Engineer: The target is an insect Suppressor of forked domain-containing protein, or one domain of it: MTEERLHIDWGNDKLYRTQKLVEKNPYDLESWSLLLREAQTKHISEVRALYEHLIGIFPNASRYWRIYIEHEVNMLADEIQKL

The starting minibinder is: MKKKKKKIILKKLIKIYIRLKRIFEMMKEAFDDDDDEEEEDEFIEIFERILFGLKRVQRVIEEMKQ

The two are predicted to dock like this:
Amino acid sequence: MTEERLHIDWGNDKLYRTQKLVEKNPYDLESWSLLLREAQTKHISEVRALYEHLIGIFPNASRYWRIYIEHEVNMLADEIQKL
Amino acid sequence: MKKKKKKIILKKLIKIYIRLKRIFEMMKEAFDDDDDEEEEDEFIEIFERILFGLKRVQRVIEEMKQ
């Protein structure tokens, strides 16, 4: 396992504890669901490492890939709009 | 648009393109290990989504280089 300490400013004590839960038990899918819901509201640069960690654990889970790819592609659209 | 700002945006777009390309390759390797036919359709849709993003970025990059 590479770097296990991901620093994300959740702004919410509950979410920091939730991140700790998935760090202890990577198969805590309910906790992952909570983190991913909040992660999608942040800039991709803040949460990219979290997404890559998740798909490293579950490389065949299409729903996690979809969340990651949609966030990357949506942020791309925003960058193009700035042109 | 000022040339300096355009170059900054172009470098960022190229970095995004390289990152998306790497993600595509990672997903392709994971897909090759998957023997679930139902999951295959979901992955195909996601592949199409990222390919669309890659093509869009490439087109914008080419237009900005003119």

Where do they meet?

Analyst: The binder's two helices lie across a mostly helical target surface. Target W65, Y68, I69, V73, L76 and I80 offer hydrophobic packing, with P59, N60 and S62 at one end and charged R66, E70 and E79 alongside. All structures and outcomes here are computed, not measured.

Engineer: After A30L, how well does the binder bind?

Analyst: Probably less well than before. A30, on the binder's first helix, rests against target P59. With leucine, no reliable binding pose emerges, perhaps because the larger side chain crowds that spot.

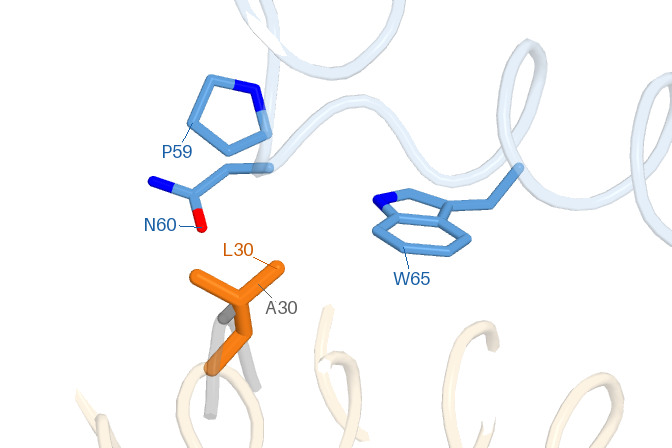
A30L near target P59, N60 and W65, with the old side chain gray, the new one orange and target residues blue. Each close-up shows one of several predicted models, with close polar atoms joined by dashes; only those that persist from model to model count as bonds in the text.

Engineer: Is the variant with K12D and R49K predicted to bind less well?

Analyst: No, comparable binding is predicted. Binder position 12 loses its salt bridge to target E79. Lysine at 49 keeps the bridge to target E70, but gives up arginine's contacts with target V73 and N74 and sits near the like-charged R66. Those lost contacts seem dispensable. The starting sequence remains the working design.

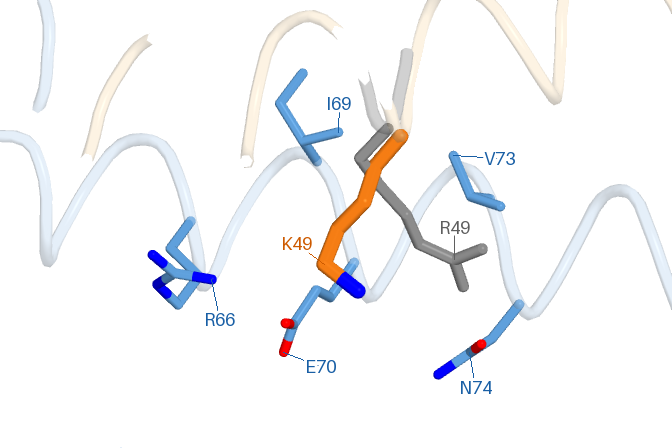
R49K beside target R66, E70, V73 and N74.

Engineer: What's the binding outcome of V57F?

Analyst: A large predicted reduction. V57, on the binder's second helix, packs against target L76. The variant has no dependable pose, which suggests too little room for an aromatic ring.

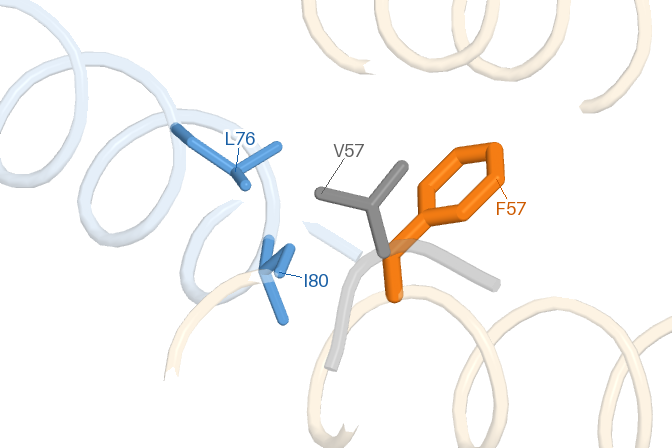
V57F beside target L76 and I80.

Engineer: How well does it bind after E42L?

Analyst: Probably less well. Binder E42 only grazes target S62 and R66, yet leucine leaves the pose uncertain. An acid may suit these polar, positively charged surroundings even without close contact.

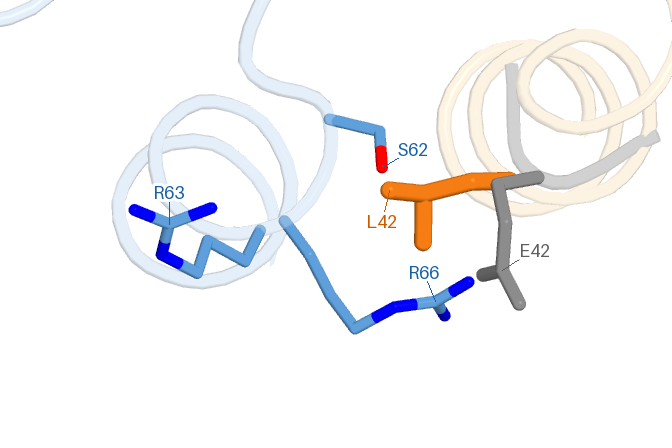
E42L near target S62, R63 and R66, with the variant laid onto the earlier design's pose.

Engineer: Would one expect E42L with E45Q to weaken binding?

Analyst: Yes, much weaker binding is expected, again without a settled pose. Binder E45 forms a salt bridge with target R66, which neutral glutamine cannot. The drop exceeds that of E42L alone, suggesting that negative charge here matters.

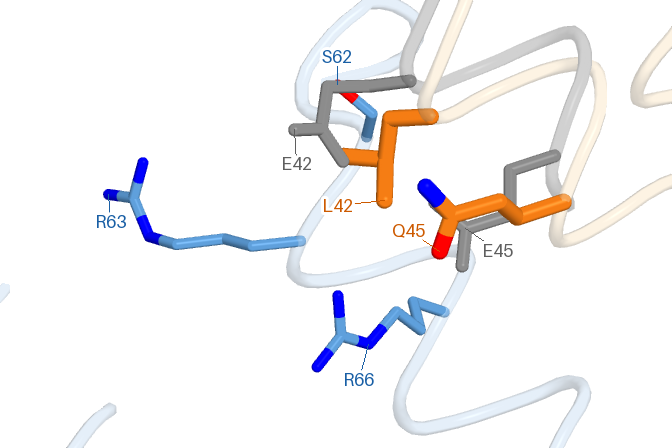
E42L and E45Q near target S62, R63 and R66.

Engineer: What comes of M26I with I50V?

Analyst: A predicted reduction. Binder M26 lies against target W65, and binder I50 against target I69. Isoleucine branches near the backbone and valine shortens the reach, so either might spoil the fit, but the model gives no trustworthy pose to separate them.

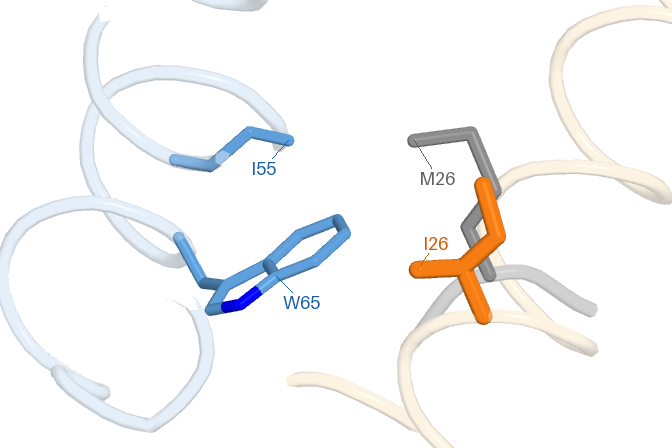
M26I beside target I55 and W65.

Engineer: How does the binder fare after I23M?

Analyst: It probably binds less well. Binder I23 packs against target Y68 and E72, and with methionine the placement becomes uncertain. A compact, branched side chain may fill this space better than a flexible one.

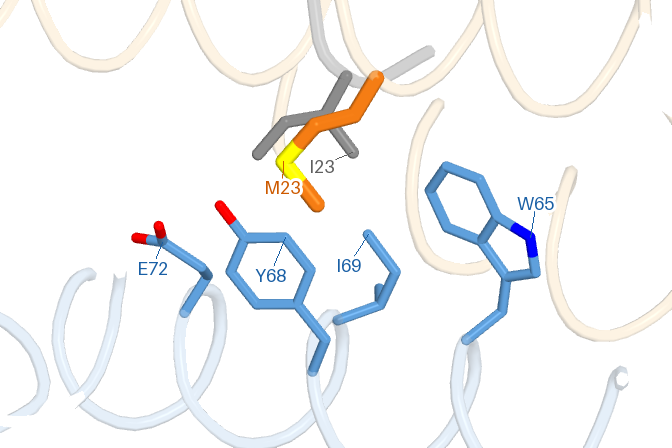
I23M among target W65, Y68, I69 and E72.

Engineer: Would one expect the I46L variant to bind less well than the working design?

Analyst: No, far better binding is expected. Leucine, on the binder's second helix, touches the same target residues as isoleucine: S62, W65, R66 and I69. Binder M26 gains contact with target E52 and binder M27 with target I69, though binder A30 and R49 each give up a contact. Leucine's shape and greater helix preference may seat the helices better. This becomes the working design.

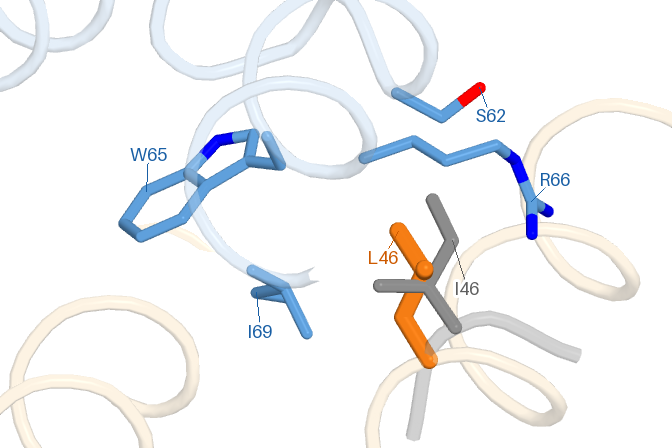
I46L among target S62, W65, R66 and I69.

Engineer: What's the outcome of K12F with I50G?

Analyst: A large predicted reduction, with no credible pose. Binder K12 now lies against target E79, near target K82, and phenylalanine removes its charge. Glycine strips away the side chain touching target I69 and may loosen the binder's helix. Either could contribute.

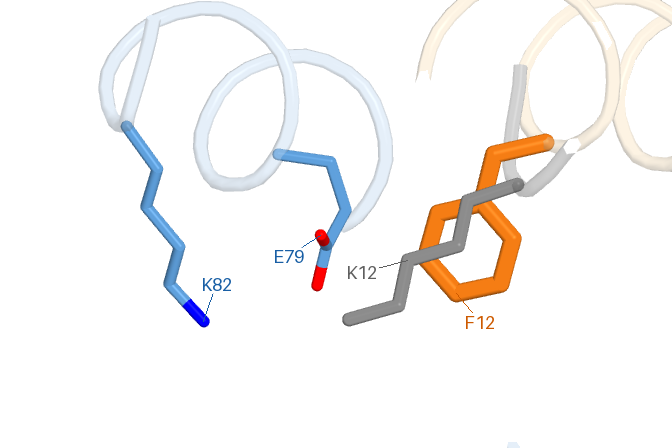
K12F near target E79 and K82.

Engineer: After E42D and R56A, how well does it bind?

Analyst: Probably about as well as before. Binder position 42 now bridges to target R66, and aspartate preserves this while adding a hydrogen bond to target S62. Alanine at 56 loses the packing on target I80. Both may be tolerated, or they may offset each other. Neither is kept.

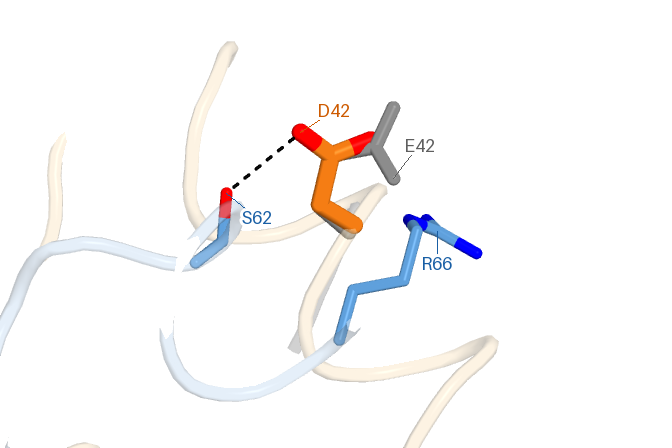
E42D beside target S62 and R66.

Engineer: Would one expect K12F alone to bind less well?

Analyst: Yes, far weaker binding is expected. Phenylalanine still touches target E79, but binder I16 loses that residue, and binder I23 loses target W65 and I69. The ring may displace the first helix in this particular design.

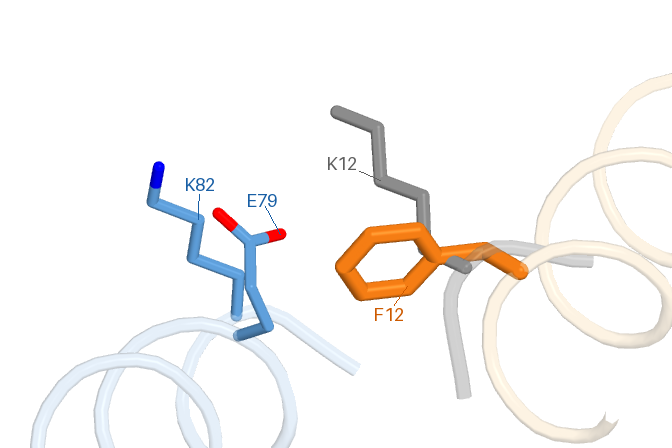
K12F, as a single mutation, beside target E79 and K82.

Engineer: What results from M26L with M27G?

Analyst: A large predicted reduction, and no clear pose. Both binder methionines cover target W65, with M26 also reaching target E52 and M27 target I69. Glycine plausibly leaves a gap and weakens the helix, although its effect cannot be separated from leucine's.

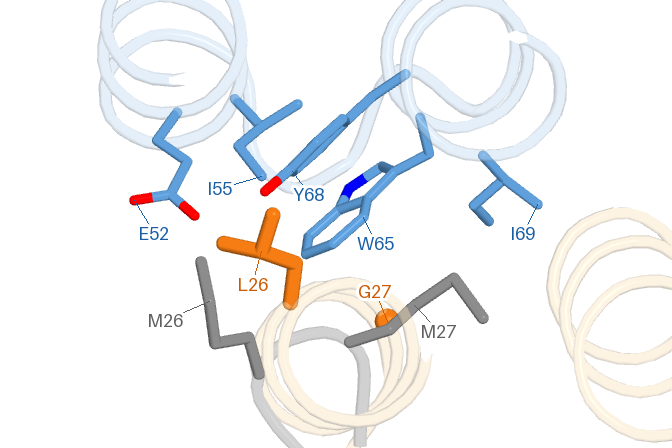
M26L and M27G near target E52, W65 and I69, with the variant laid onto the earlier design's pose.

Engineer: How well does it bind after I9A?

Analyst: Probably about as well. Alanine still touches target L83, as isoleucine does, and binder L13 joins it there. Bulk seems unnecessary at this end of the interface. The working design keeps I9.

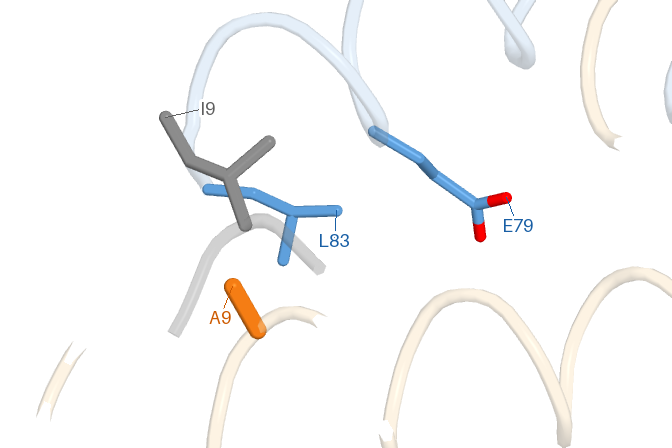
I9A near target E79 and L83.

Engineer: Would one anticipate a loss from D34E?

Analyst: No, similar binding is anticipated. D34, in the binder's loop, has no consistent target partner, and the longer glutamate merely brushes target N60. The charge is unchanged, and the mutation is not carried forward.

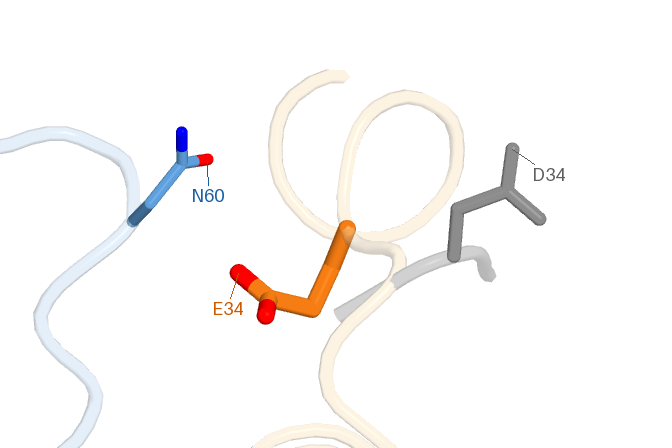
D34E near target N60, with the old binder laid onto the new pose.

Engineer: What's the outcome of D32P with E39Y?

Analyst: A large predicted reduction. Binder E39 hydrogen-bonds to target S62, including its backbone, whereas tyrosine makes no lasting contact. Proline loses D32's light touch on target N60 and may distort the end of the binder's first helix. Either change could be responsible.

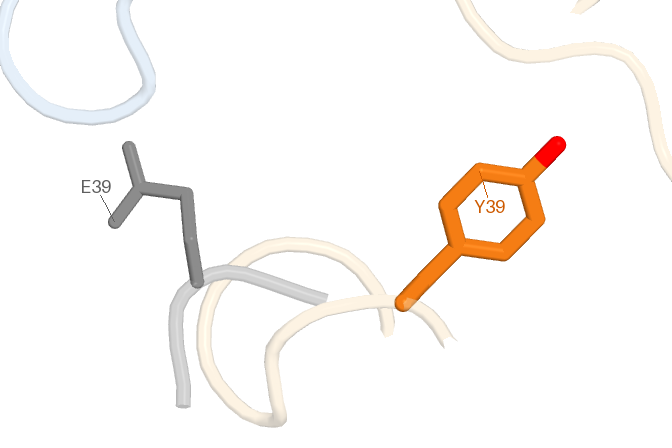
E39Y, with the old binder laid onto the new pose and no target residue close enough to draw.

Engineer: After I16Q and M27L, how well does it bind?

Analyst: Probably better than before. Glutamine keeps contact with target L76 but leaves E79, while leucine keeps target W65 but leaves I69. Binder A30 gains packing on target P59 and W65, and binder D34 on target N60. The loop end may sit more snugly, though neither mutation can take the credit alone. Both enter the working design.

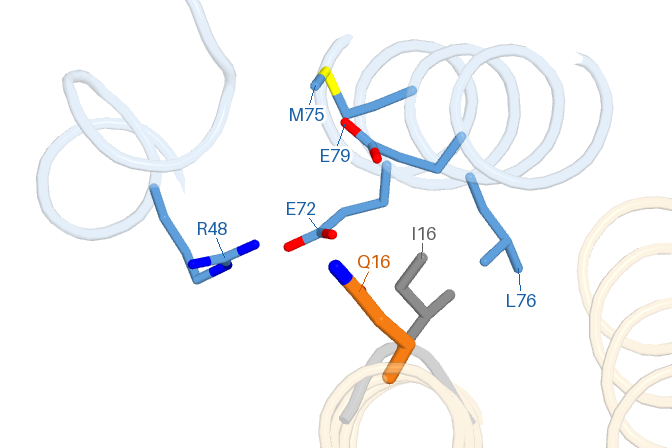
I16Q near target E72, M75, L76 and E79.

Engineer: Would one expect A30L with R56A to bind less well?

Analyst: Yes, weaker binding is expected. Leucine retains target P59 and W65, but binder D34 loses target N60 and binder E39 loses its hydrogen bonds to target S62. Alanine at 56 leaves target A77 and scarcely reaches I80. Crowding at 30 would fit the earlier A30L result, though R56A may contribute.

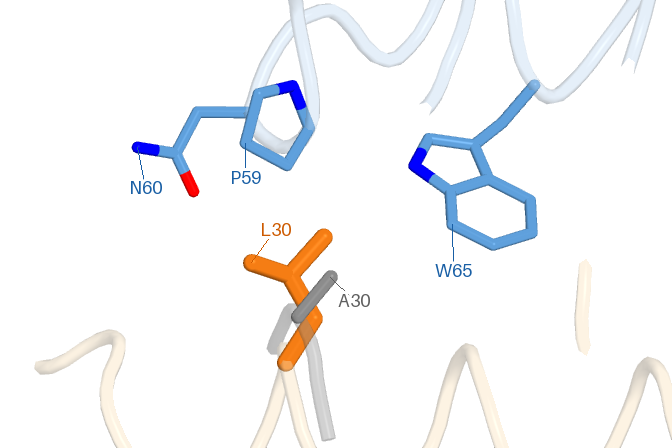
A30L beside target P59, N60 and W65.

Engineer: What does K12F do in the current working design?

Analyst: No meaningful shift is predicted. Binder K12's salt bridge to target E79 gives way to packing against target M75 and E79. The contrast with the earlier large drop may reflect Q16, one helical turn away, or L27; the contacts do not settle it. K12 stays.

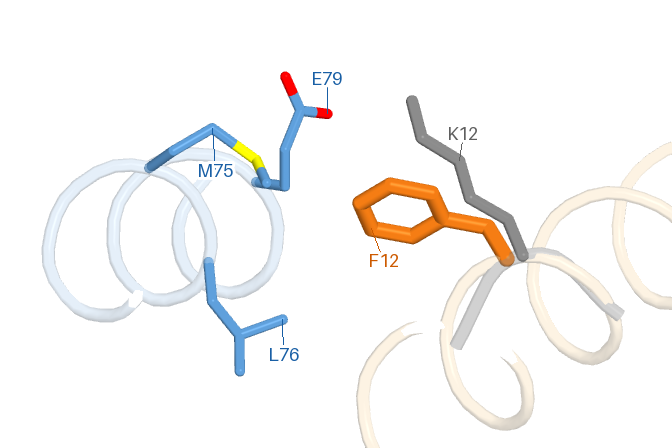
K12F beside target M75, L76 and E79.

Engineer: How well does it bind after L27F?

Analyst: Probably far less well. Phenylalanine keeps target W65 and adds I69, but binder D34 comes off target N60 and binder E39 loses its hydrogen bonds to target S62. The ring may pry the loop away, costing more than its extra packing returns.

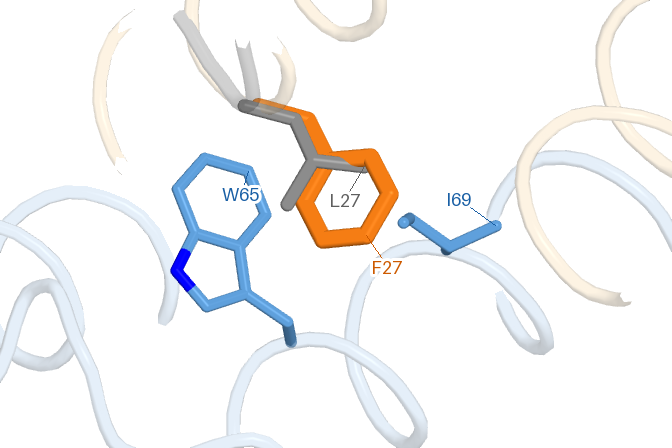
L27F beside target W65 and I69.

Engineer: Which design is best overall?

Analyst: The one carrying I16Q, M27L and I46L, which has a confidently modelled interface and is predicted to bind far better than the start: MKKKKKKIILKKLIKQYIRLKRIFEMLKEAFDDDDDEEEEDEFIELFERILFGLKRVQRVIEEMKQ

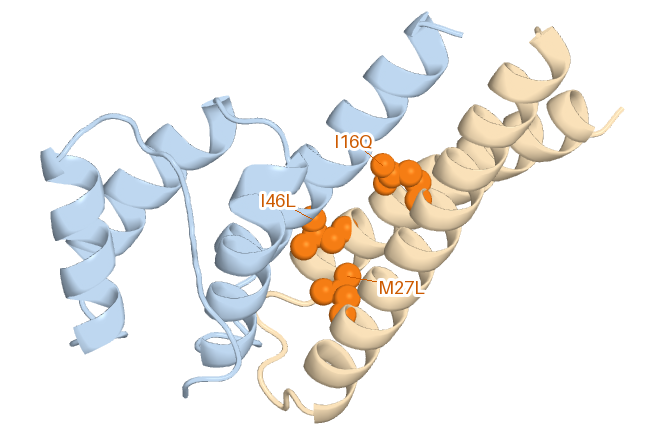
The final complex, with the target pale blue, the binder pale orange and side chains that differ from the start as orange spheres.

Engineer: What does this target want from a binder?

Analyst: The predictions favor closely fitted hydrophobic side chains around target W65, Y68 and I69: leucine at binder 46 above all, with I23, M26, L27 and I50. Binder F43 also packs there, though no variant tests it. Position 30 seems best kept small against target P59, and 57 compact against target L76.

They also favor acids at binder 42 and 45 facing target R66, and E39 within reach of target S62. Glutamine suits 16, at least alongside L27. Positions 9 and 34 tolerate the changes tried, lysine can apparently replace R49 opposite target E70, and tolerance at 12 depends on the rest of the design.

The predictions argue against aromatic rings at 27 or 57 and leucine at 30 or 42. Glycine at 27 or 50, and D32P with E39Y, also look unfavorable, although that evidence comes only from paired mutations.